# A minibinder for a Staphylococcus putative head-tail adaptor

The binder covers a patch of strands and flanking loops, including the N-terminal stretch, on a putative head-tail adaptor from Staphylococcus. Aromatic, aliphatic and charged side chains lie close together on this surface, which faces a helical minibinder of 89 residues.

Target sequence: MFLEEFPHTITVERKAVTVDHTAYPPKEVTKISSEMMKAFMDTPTTSQLADFKAIGVELSSMLFVPYGADIRRTDIIIYDDVKYKLNGDLEDQGRQHEIYRVPLIRA

Starting binder: SESKEERAARILVEAAAILRELPRDSPEAKEYREKAKRAIRTLLADPKYREKTLIRGEEILEVLDGGHDKRAAFLLAIMLKKVYKLLQQ

Modelled complex:
């Protein structure tokens, strides 16, 4: 296979909230982590958005990642300095165990 | 010499490269969409390849009909990984 399947790099940003029981009163602690991974971002160009909007169609972004990628419903996806939220569940179409796909919406 | 299925796989590699880069309304992109559809149907007609390529192949046919060339190229790369494993058997 000569073509790179996942040509883009995304950052997956995750918040974890825990409770510090050593504090008085107990305190919520937010920890933010990020991980980079290879993906395919199928994001409409500005020109495509304008053209389709003129005929009443709103194009959406779609993210494709390797099967088994650790992405959770509340994670933030960062690509090209733009933040996205997941707009649906990760899907393994046809249960092929090759890729997940998920629609995105700008955060 | 090259089998029908080997030729189909080679055409799909070319189509993935072309559809990834060219504008969807270019004559070459239009040509390669049709070549890709025929090559996919060749693989789907062969029982050895059909089992491993049916779901993704049908998806790619639909995506090509919708003019989503970059998505088609991505999905082709995924499917071709399985096709080349079969060619080596």
């Amino acid at each position: 296979m000569f073509l790179e399947e996942f040509p883009h790099t995304i950052t997956v940003e995750r918040k974890a909230v825990t409770v510090d029981h050593t504090a008085y009163p107990p305190k919520e602690v937010t920890k933010i982590s990020s991980e980079m991974m290879k993906a395919f971002m199928d994001t409409p160009t500005t020109s495509q958005l304008a053209d389709f909007k003129a005929i009443g169609v709103e194009l959406s972004s779609m993210l494709f990642v390797p099967y088994g990628a650790d992405i959770r419903r509340t994670d933030i996806i960062i690509y090209d300095d733009v933040k996205y939220k997941l707009n649906g569940d990760l899907e393994d179409q046809g249960r092929q165990h090759e890729i997940y796909r998920v629609p995105l919406i700008r955060a | 010499s090259e089998s029908k299925e080997e030729r189909a796989a080679r055409i799909l590699v070319e189509a993935a490269a072309i559809l990834r880069e060219l504008p969807r309304d270019s004559p070459e992109a239009k040509e390669y969409r049709e070549k890709a559809k025929r090559a996919i149907r060749t693989l789907l007609a062969d029982p050895k390849y059909r089992e491993k390529t049916l779901i993704r192949g049908e998806e790619i046919l639909e995506v090509l009909d919708g003019g989503h060339d970059k998505r088609a190229a991505f999905l082709l790369a995924i499917m071709l990984k399985k096709v080349y494993k079969l060619l080596q058997q």

Every structure and every effect on binding described here is computed rather than measured. Each round alters the parent, meaning the best design so far, and is judged against it.

## The glutamine loop and the face of helix 4

What's the binding verdict on isoleucine 55 to tyrosine? Favorable: much stronger predicted binding. On binder helix 3, Ile55 rests against the target's loop residues Gly94 and Gln96. Tyrosine keeps both and reaches Gln93 too, probably because its broad ring covers more of this polar loop. The variant becomes the parent.

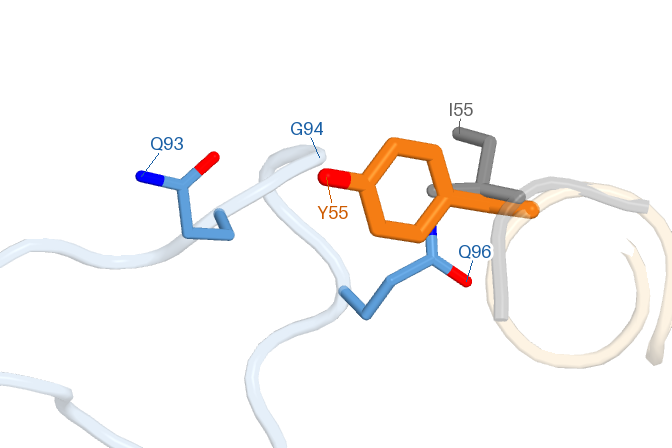
Isoleucine 55 to tyrosine, with the old side chain gray, the new one orange, and target Gln93, Gly94 and Gln96 blue. The close-ups each come from a single predicted structure, whose polar contacts are dashed; the description keeps to bonds found in a majority of the models.

True or false: with isoleucine 78 to leucine and lysine 81 to leucine, the binder is no longer predicted to bind as well as the parent. True, and by a wide margin. On helix 4, Ile78 sits against target Glu5, Phe6, Glu98 and Ile99, while Lys81 forms a salt bridge with Glu5. The variant cannot be placed reliably on the target. Lost charge pairing or altered shape could be responsible, and the parent stays.

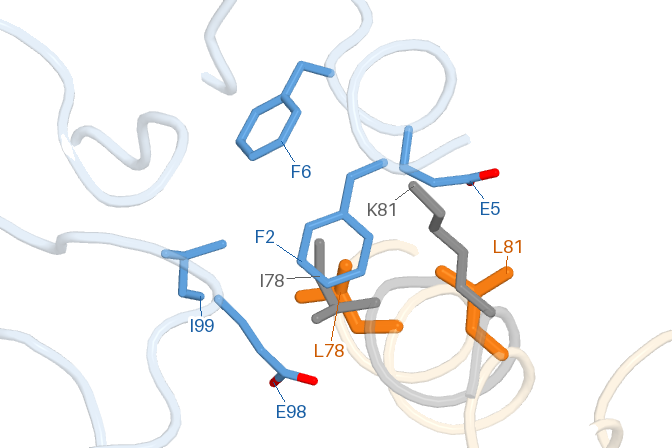
Isoleucine 78 to leucine and lysine 81 to leucine, with target Phe2, Glu5, Phe6, Glu98 and Ile99.

Is tyrosine 84 to glutamate deleterious to binding? No, it is predicted to be neutral. Tyr84 on helix 4 lies against target Phe2, which glutamate only grazes. That aromatic contact seems to contribute little, and the parent keeps its tyrosine.

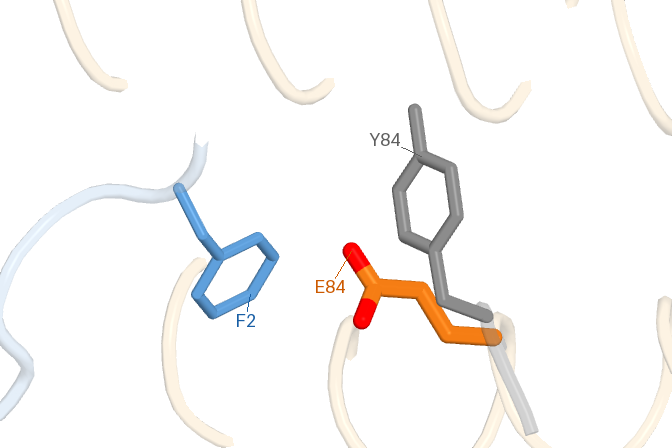
Tyrosine 84 to glutamate, beside target Phe2.

What do arginine 71 to threonine and tyrosine 84 to valine do to binding? They greatly weaken it in the model, so neither is kept. Arg71 on helix 4 pairs with target Asp42 and lies along Met62 and Phe64. Threonine meets target Phe40 and Phe64 but offers Asp42 a hydrogen bond in place of the salt bridge, and valine loses hold of Phe2.

Binder His68 picks up target Asp42 and Thr45, while binder Tyr55, Phe74 and Ala77 each lose some packing. Since position 84 tolerates glutamate, suspicion falls on the threonine, though this round does not isolate it.

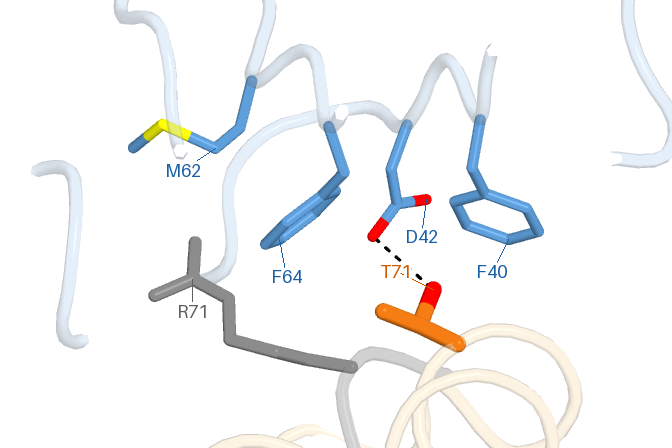
Arginine 71 to threonine, with target Phe40, Asp42, Met62 and Phe64.

## Around the target's N-terminal stretch

Relative to the parent, would alanine 77 to leucine be expected to raise or lower binding? Raise it, most likely. Ala77 on helix 4 touches target Glu5. Leucine also reaches Leu3, and binder Arg20 settles against target Pro7. The larger side chain plausibly buries more nonpolar surface, and it joins Tyr55 in the parent.

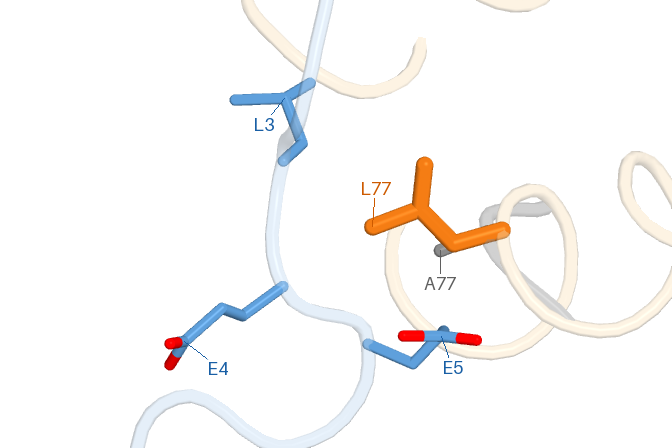
Alanine 77 to leucine, with target Leu3, Glu4 and Glu5.

True or false: relative to the parent, valine 13 to methionine would favor binding. False; predicted binding is essentially unaffected. Val13 on helix 1 brushes target Leu3, and methionine only skims Met1 and Leu3. Extra nonpolar length apparently buys no firm contact, so valine stays.

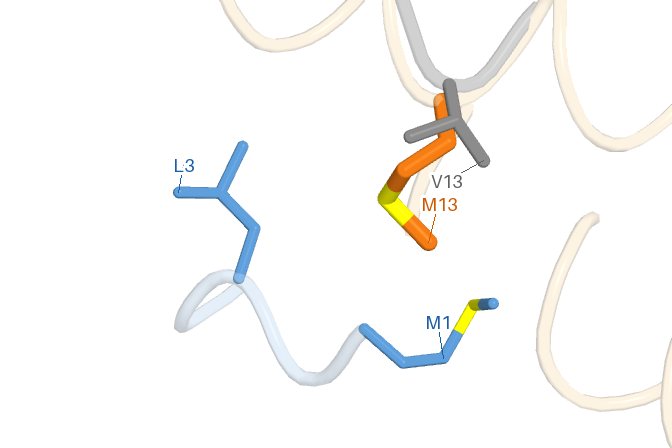
Valine 13 to methionine, near target Met1 and Leu3.

What's the verdict on arginine 56 to leucine together with leucine 77 to histidine? Unfavorable: far weaker predicted binding. Arg56 on helix 3 forms a salt bridge with target Glu98 and touches Gln96 and Ile99, while binder Leu77 covers target Leu3 and Glu5. No dependable bound arrangement emerges for the variant, which is dropped. Removing the charge or setting a polar ring beside Leu3 might each do harm.

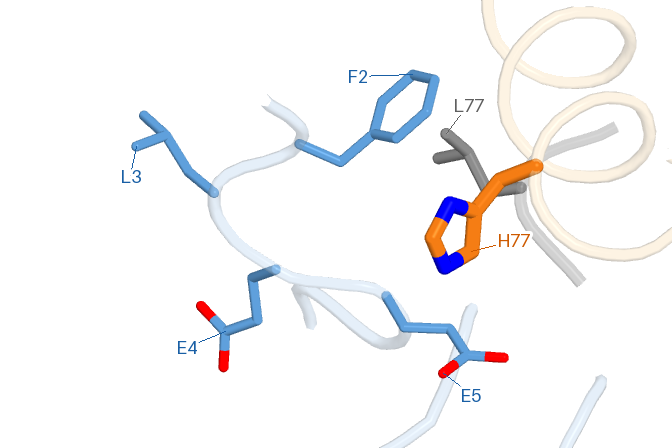
Leucine 77 to histidine, with target Phe2, Leu3, Glu4 and Glu5.

## The aromatic patch and its borders

True or false: with phenylalanine 74 to methionine, predicted binding falls short of the parent's. True, it is weaker. Phe74 on helix 4 nestles among target Glu5, Phe6, Phe40, Phe64 and Ile99. Methionine misses Phe6 and Ile99, and binder Lys82 loses its hydrogen bond to target Gln96, although binder Lys70 gains contact with Phe40. A flexible chain seems to fill this hydrophobic patch less well than the ring, which is retained.

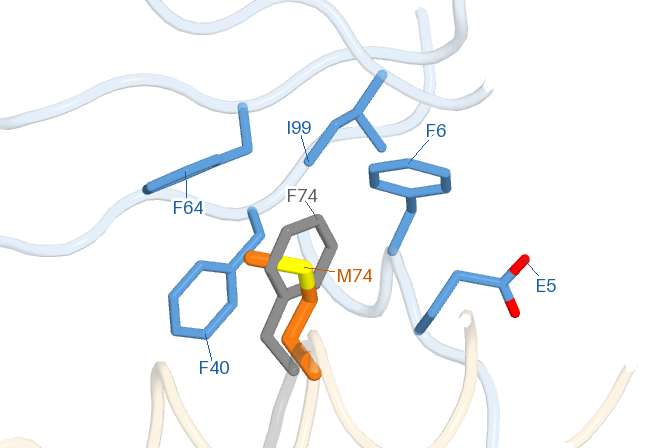
Phenylalanine 74 to methionine, with target Glu5, Phe6, Phe40, Phe64 and Ile99.

Is lysine 82 to asparagine deleterious to binding? Yes, severely so in the prediction. Lys82 on helix 4 donates a hydrogen bond to target Gln96 and forms a salt bridge with Glu98. The variant's position on the target is uncertain, but short, neutral asparagine presumably lacks the reach and charge for this job. Lysine stays.

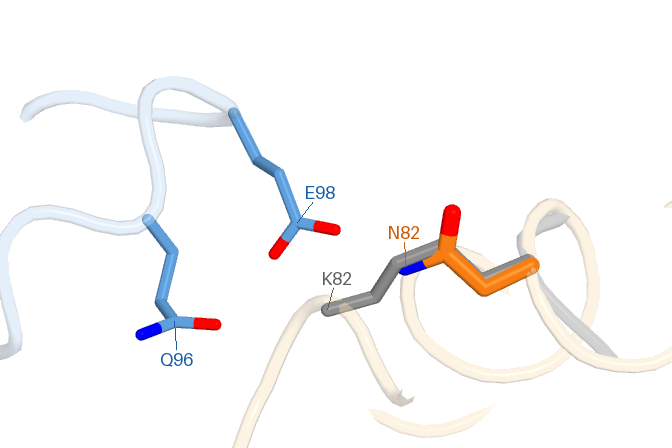
Lysine 82 to asparagine, overlaid on the parent's pose, with target Gln96 and Glu98.

What does arginine 20 to tyrosine do to binding? It weakens predicted binding. From helix 1, Arg20 hydrogen-bonds to the backbone of target Glu4 and leans on Pro7. Tyrosine makes only glancing contact with target Pro7, His8 and Phe40, apparently a poor trade for that bond, and is not adopted.

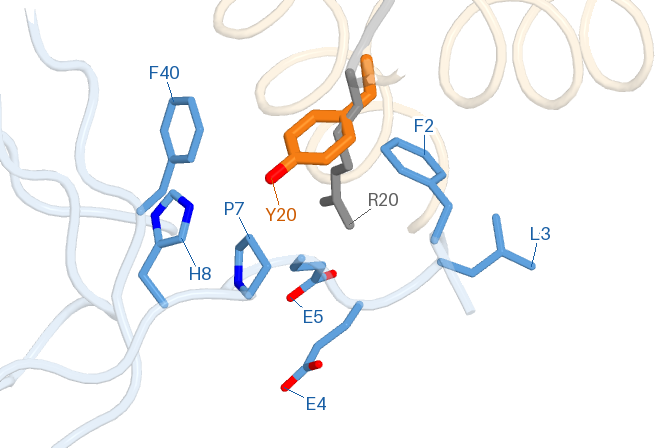
Arginine 20 to tyrosine, with target residues including Glu4, Pro7, His8 and Phe40.

## Along binder helices 2 and 3

Would tyrosine 55 to isoleucine be expected to raise or lower binding? Lower it, most likely. This reversal keeps target Gly94 and Gln96 but gives up Gln93, supporting the idea that the ring's wider coverage matters. Tyr55 remains.

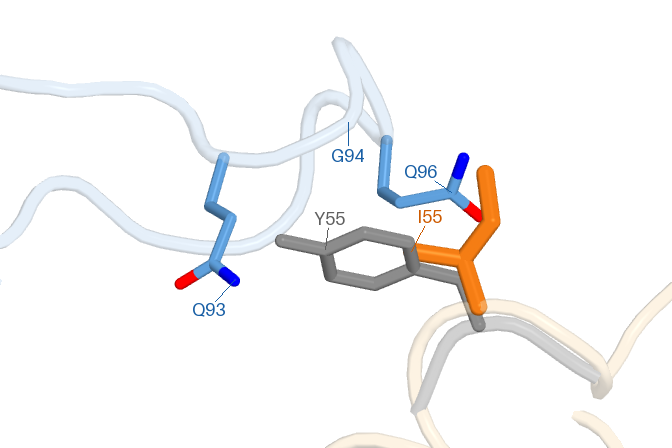
Tyrosine 55 to isoleucine, with target Gln93, Gly94 and Gln96.

True or false: leucine 54 to lysine with tyrosine 55 to isoleucine would favor binding. False; the pair is predicted to disfavor it. Position 54 on helix 3 has no lasting target contact with either side chain, and Ile55 now holds only target Gly94. A salt bridge appears between binder Glu59 and target Arg101, and binder Arg71 is no longer close to that like charge. Given the previous round, losing tyrosine probably explains the decline, and neither substitution is kept.

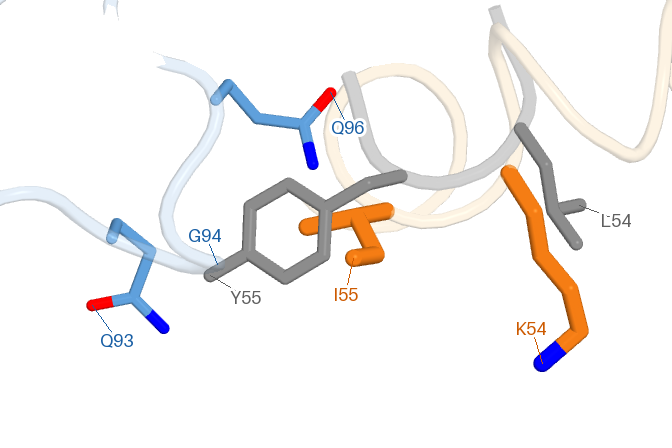
Tyrosine 55 to isoleucine and leucine 54 to lysine, with target Gln93, Gly94 and Gln96.

What's the binding verdict on alanine 45 to serine? Indifferent: no real change is predicted. Neither side chain at this helix 2 position engages the target steadily, so the added hydroxyl has no evident partner there. The parent stands.

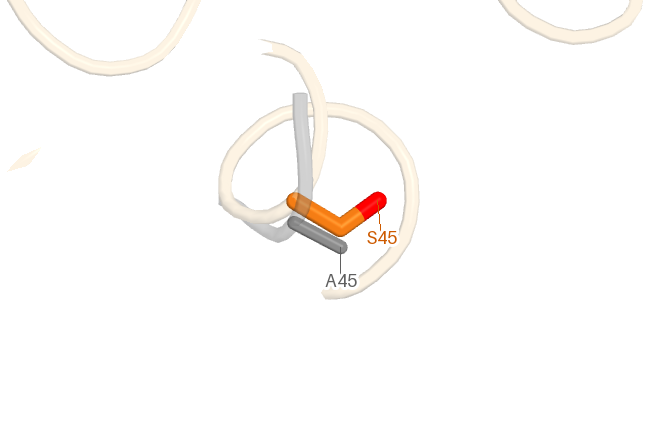
Alanine 45 to serine, with no target residue near enough to be drawn.

## The target's strands and neighboring loops

True or false: with phenylalanine 74 to aspartate and leucine 75 to valine, the binder no longer matches the parent. True, it is predicted to bind far less well. Binder Phe74 occupies the aromatic patch, whereas its neighbor Leu75 scarcely reaches target Ile99. The variant yields no trustworthy complex and is discarded. A carboxylate facing phenylalanines and target Glu5 is the likelier cause, though valine may contribute.

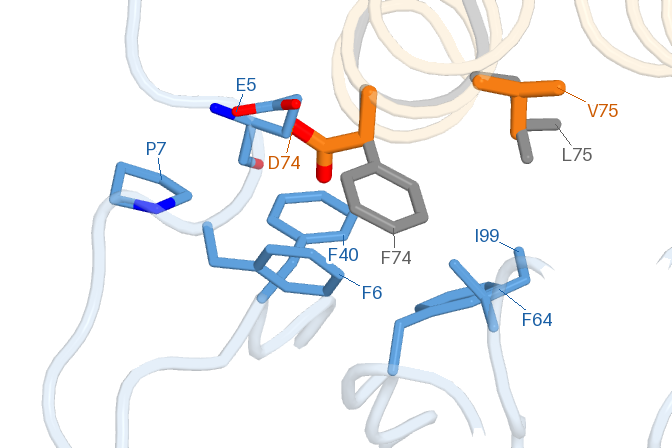
Phenylalanine 74 to aspartate and leucine 75 to valine, overlaid on the parent's pose, with target Glu5, Phe6, Pro7, Phe40, Phe64 and Ile99.

Is isoleucine 78 to arginine deleterious to binding? Yes, the predicted loss is large. Arginine gains a salt bridge with target Glu5 and still meets Ile99, but gives up isoleucine's packing against Phe6 and Glu98. Binder Arg56 also leaves Ile99, and binder Lys82 loses its hydrogen bond to target Gln96. A long, charged side chain seems to crowd this site, so the parent is unchanged.

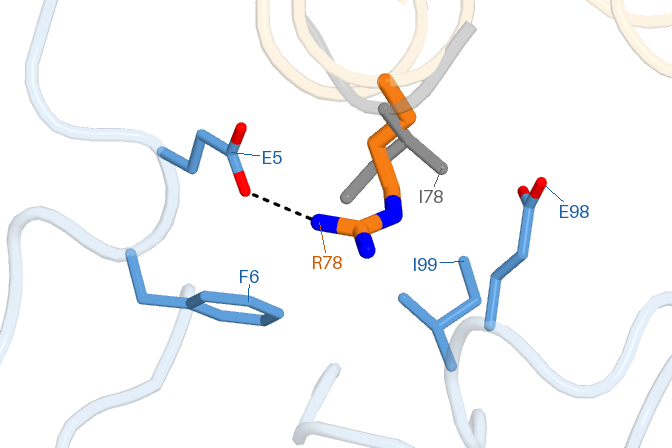
Isoleucine 78 to arginine, with target Glu5, Phe6, Glu98 and Ile99.

What does arginine 71 to tyrosine do to binding? It weakens computed binding, and arginine stays. Tyrosine keeps target Phe64 but loses Met62 and the Asp42 salt bridge. Binder Arg56 and Glu59 gain hydrogen bonds to target Gln93, while binder Tyr55, Arg56 and Lys82 lose interactions with target Gln93, Ile99 and Gln96, respectively. As with threonine, the missing positive charge beside Asp42 is a plausible cause.

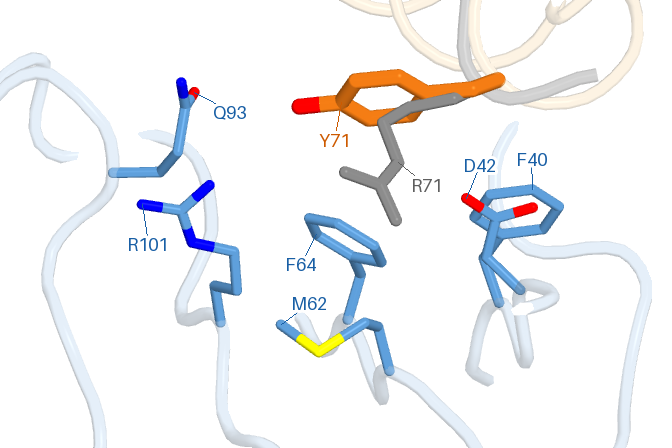
Arginine 71 to tyrosine, with target Phe40, Asp42, Met62, Phe64, Gln93 and Arg101.

Would tyrosine 55 to threonine with leucine 77 to alanine be expected to raise or lower binding? Lower it, most likely by a lot. Threonine retains target Gln96 but misses Gln93 and Gly94. Alanine still meets target Leu3 and Glu5, although binder Arg20 slips off target Pro7. Both smaller side chains probably bury less surface, but their shares cannot be separated, and neither is carried forward.

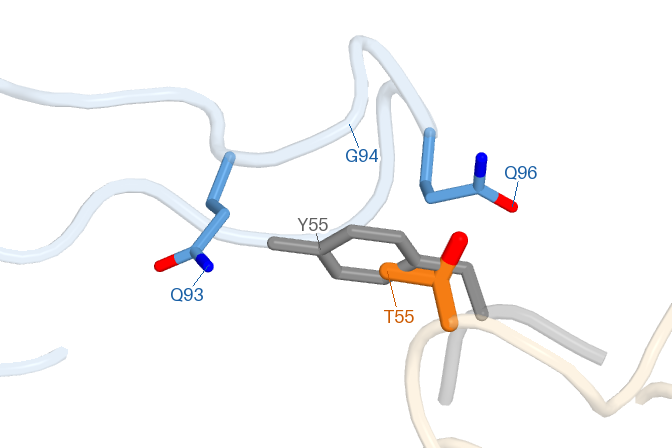
Tyrosine 55 to threonine, with target Gln93, Gly94 and Gln96.

True or false: relative to the parent, valine 13 to glutamate with isoleucine 78 to valine would favor binding. True, according to the prediction. Where Val13 only brushes target Leu3, glutamate hydrogen-bonds to the backbone of Phe2 and Leu3. Binder Val78 loses target Phe6 but keeps Glu5, Glu98 and Ile99. The new bonds may secure the target's N-terminus, though neither substitution is tested alone. Both are kept.

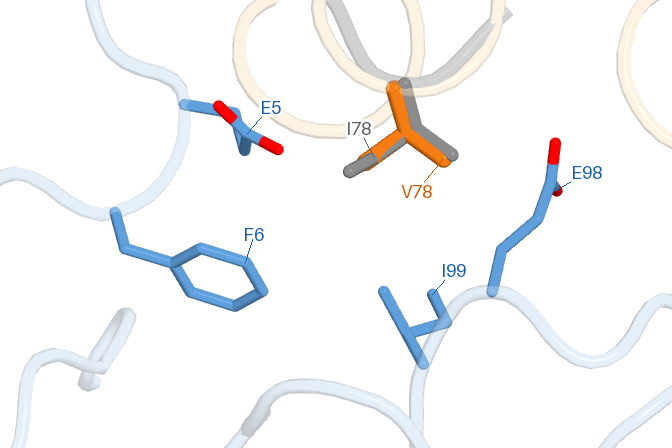
Isoleucine 78 to valine, with target Glu5, Phe6, Glu98 and Ile99.

## The whole interface

The best design carries Glu13, Tyr55, Leu77 and Val78. Its interface is modelled with confidence, and it is predicted to bind far better than the starting binder.

Final binder: SESKEERAARILEEAAAILRELPRDSPEAKEYREKAKRAIRTLLADPKYREKTLYRGEEILEVLDGGHDKRAAFLLLVMLKKVYKLLQQ

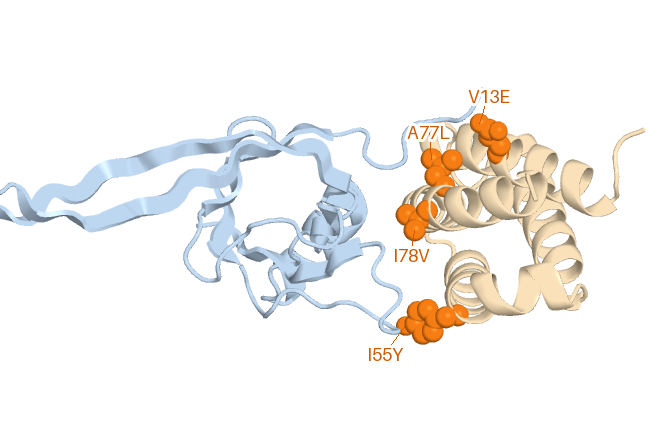
The final complex, with the target pale blue, the binder pale orange and the side chains that differ from the start as orange spheres.

The predictions favor a nonpolar center on binder helix 4: an aromatic ring at 74 for the target's phenylalanine patch, leucine at 77 beside target Leu3, and a compact, beta-branched side chain at 78. Around it they favor long, positive side chains, with Arg71 facing target Asp42 and Lys82 facing target Gln96 and Glu98. Binder Arg56 and Lys81 also pair with target acids, though each is changed only alongside another residue.

At the edges, the models prefer Tyr55 across the target's glutamine loop and hydrogen bonds to its N-terminal backbone from binder Arg20 and, probably, Glu13. Binder positions 45 and 84 appear more forgiving. The predictions argue against putting charge at 74 or 78, shrinking 55 or 77, and removing the positive charges that meet the target's acidic side chains.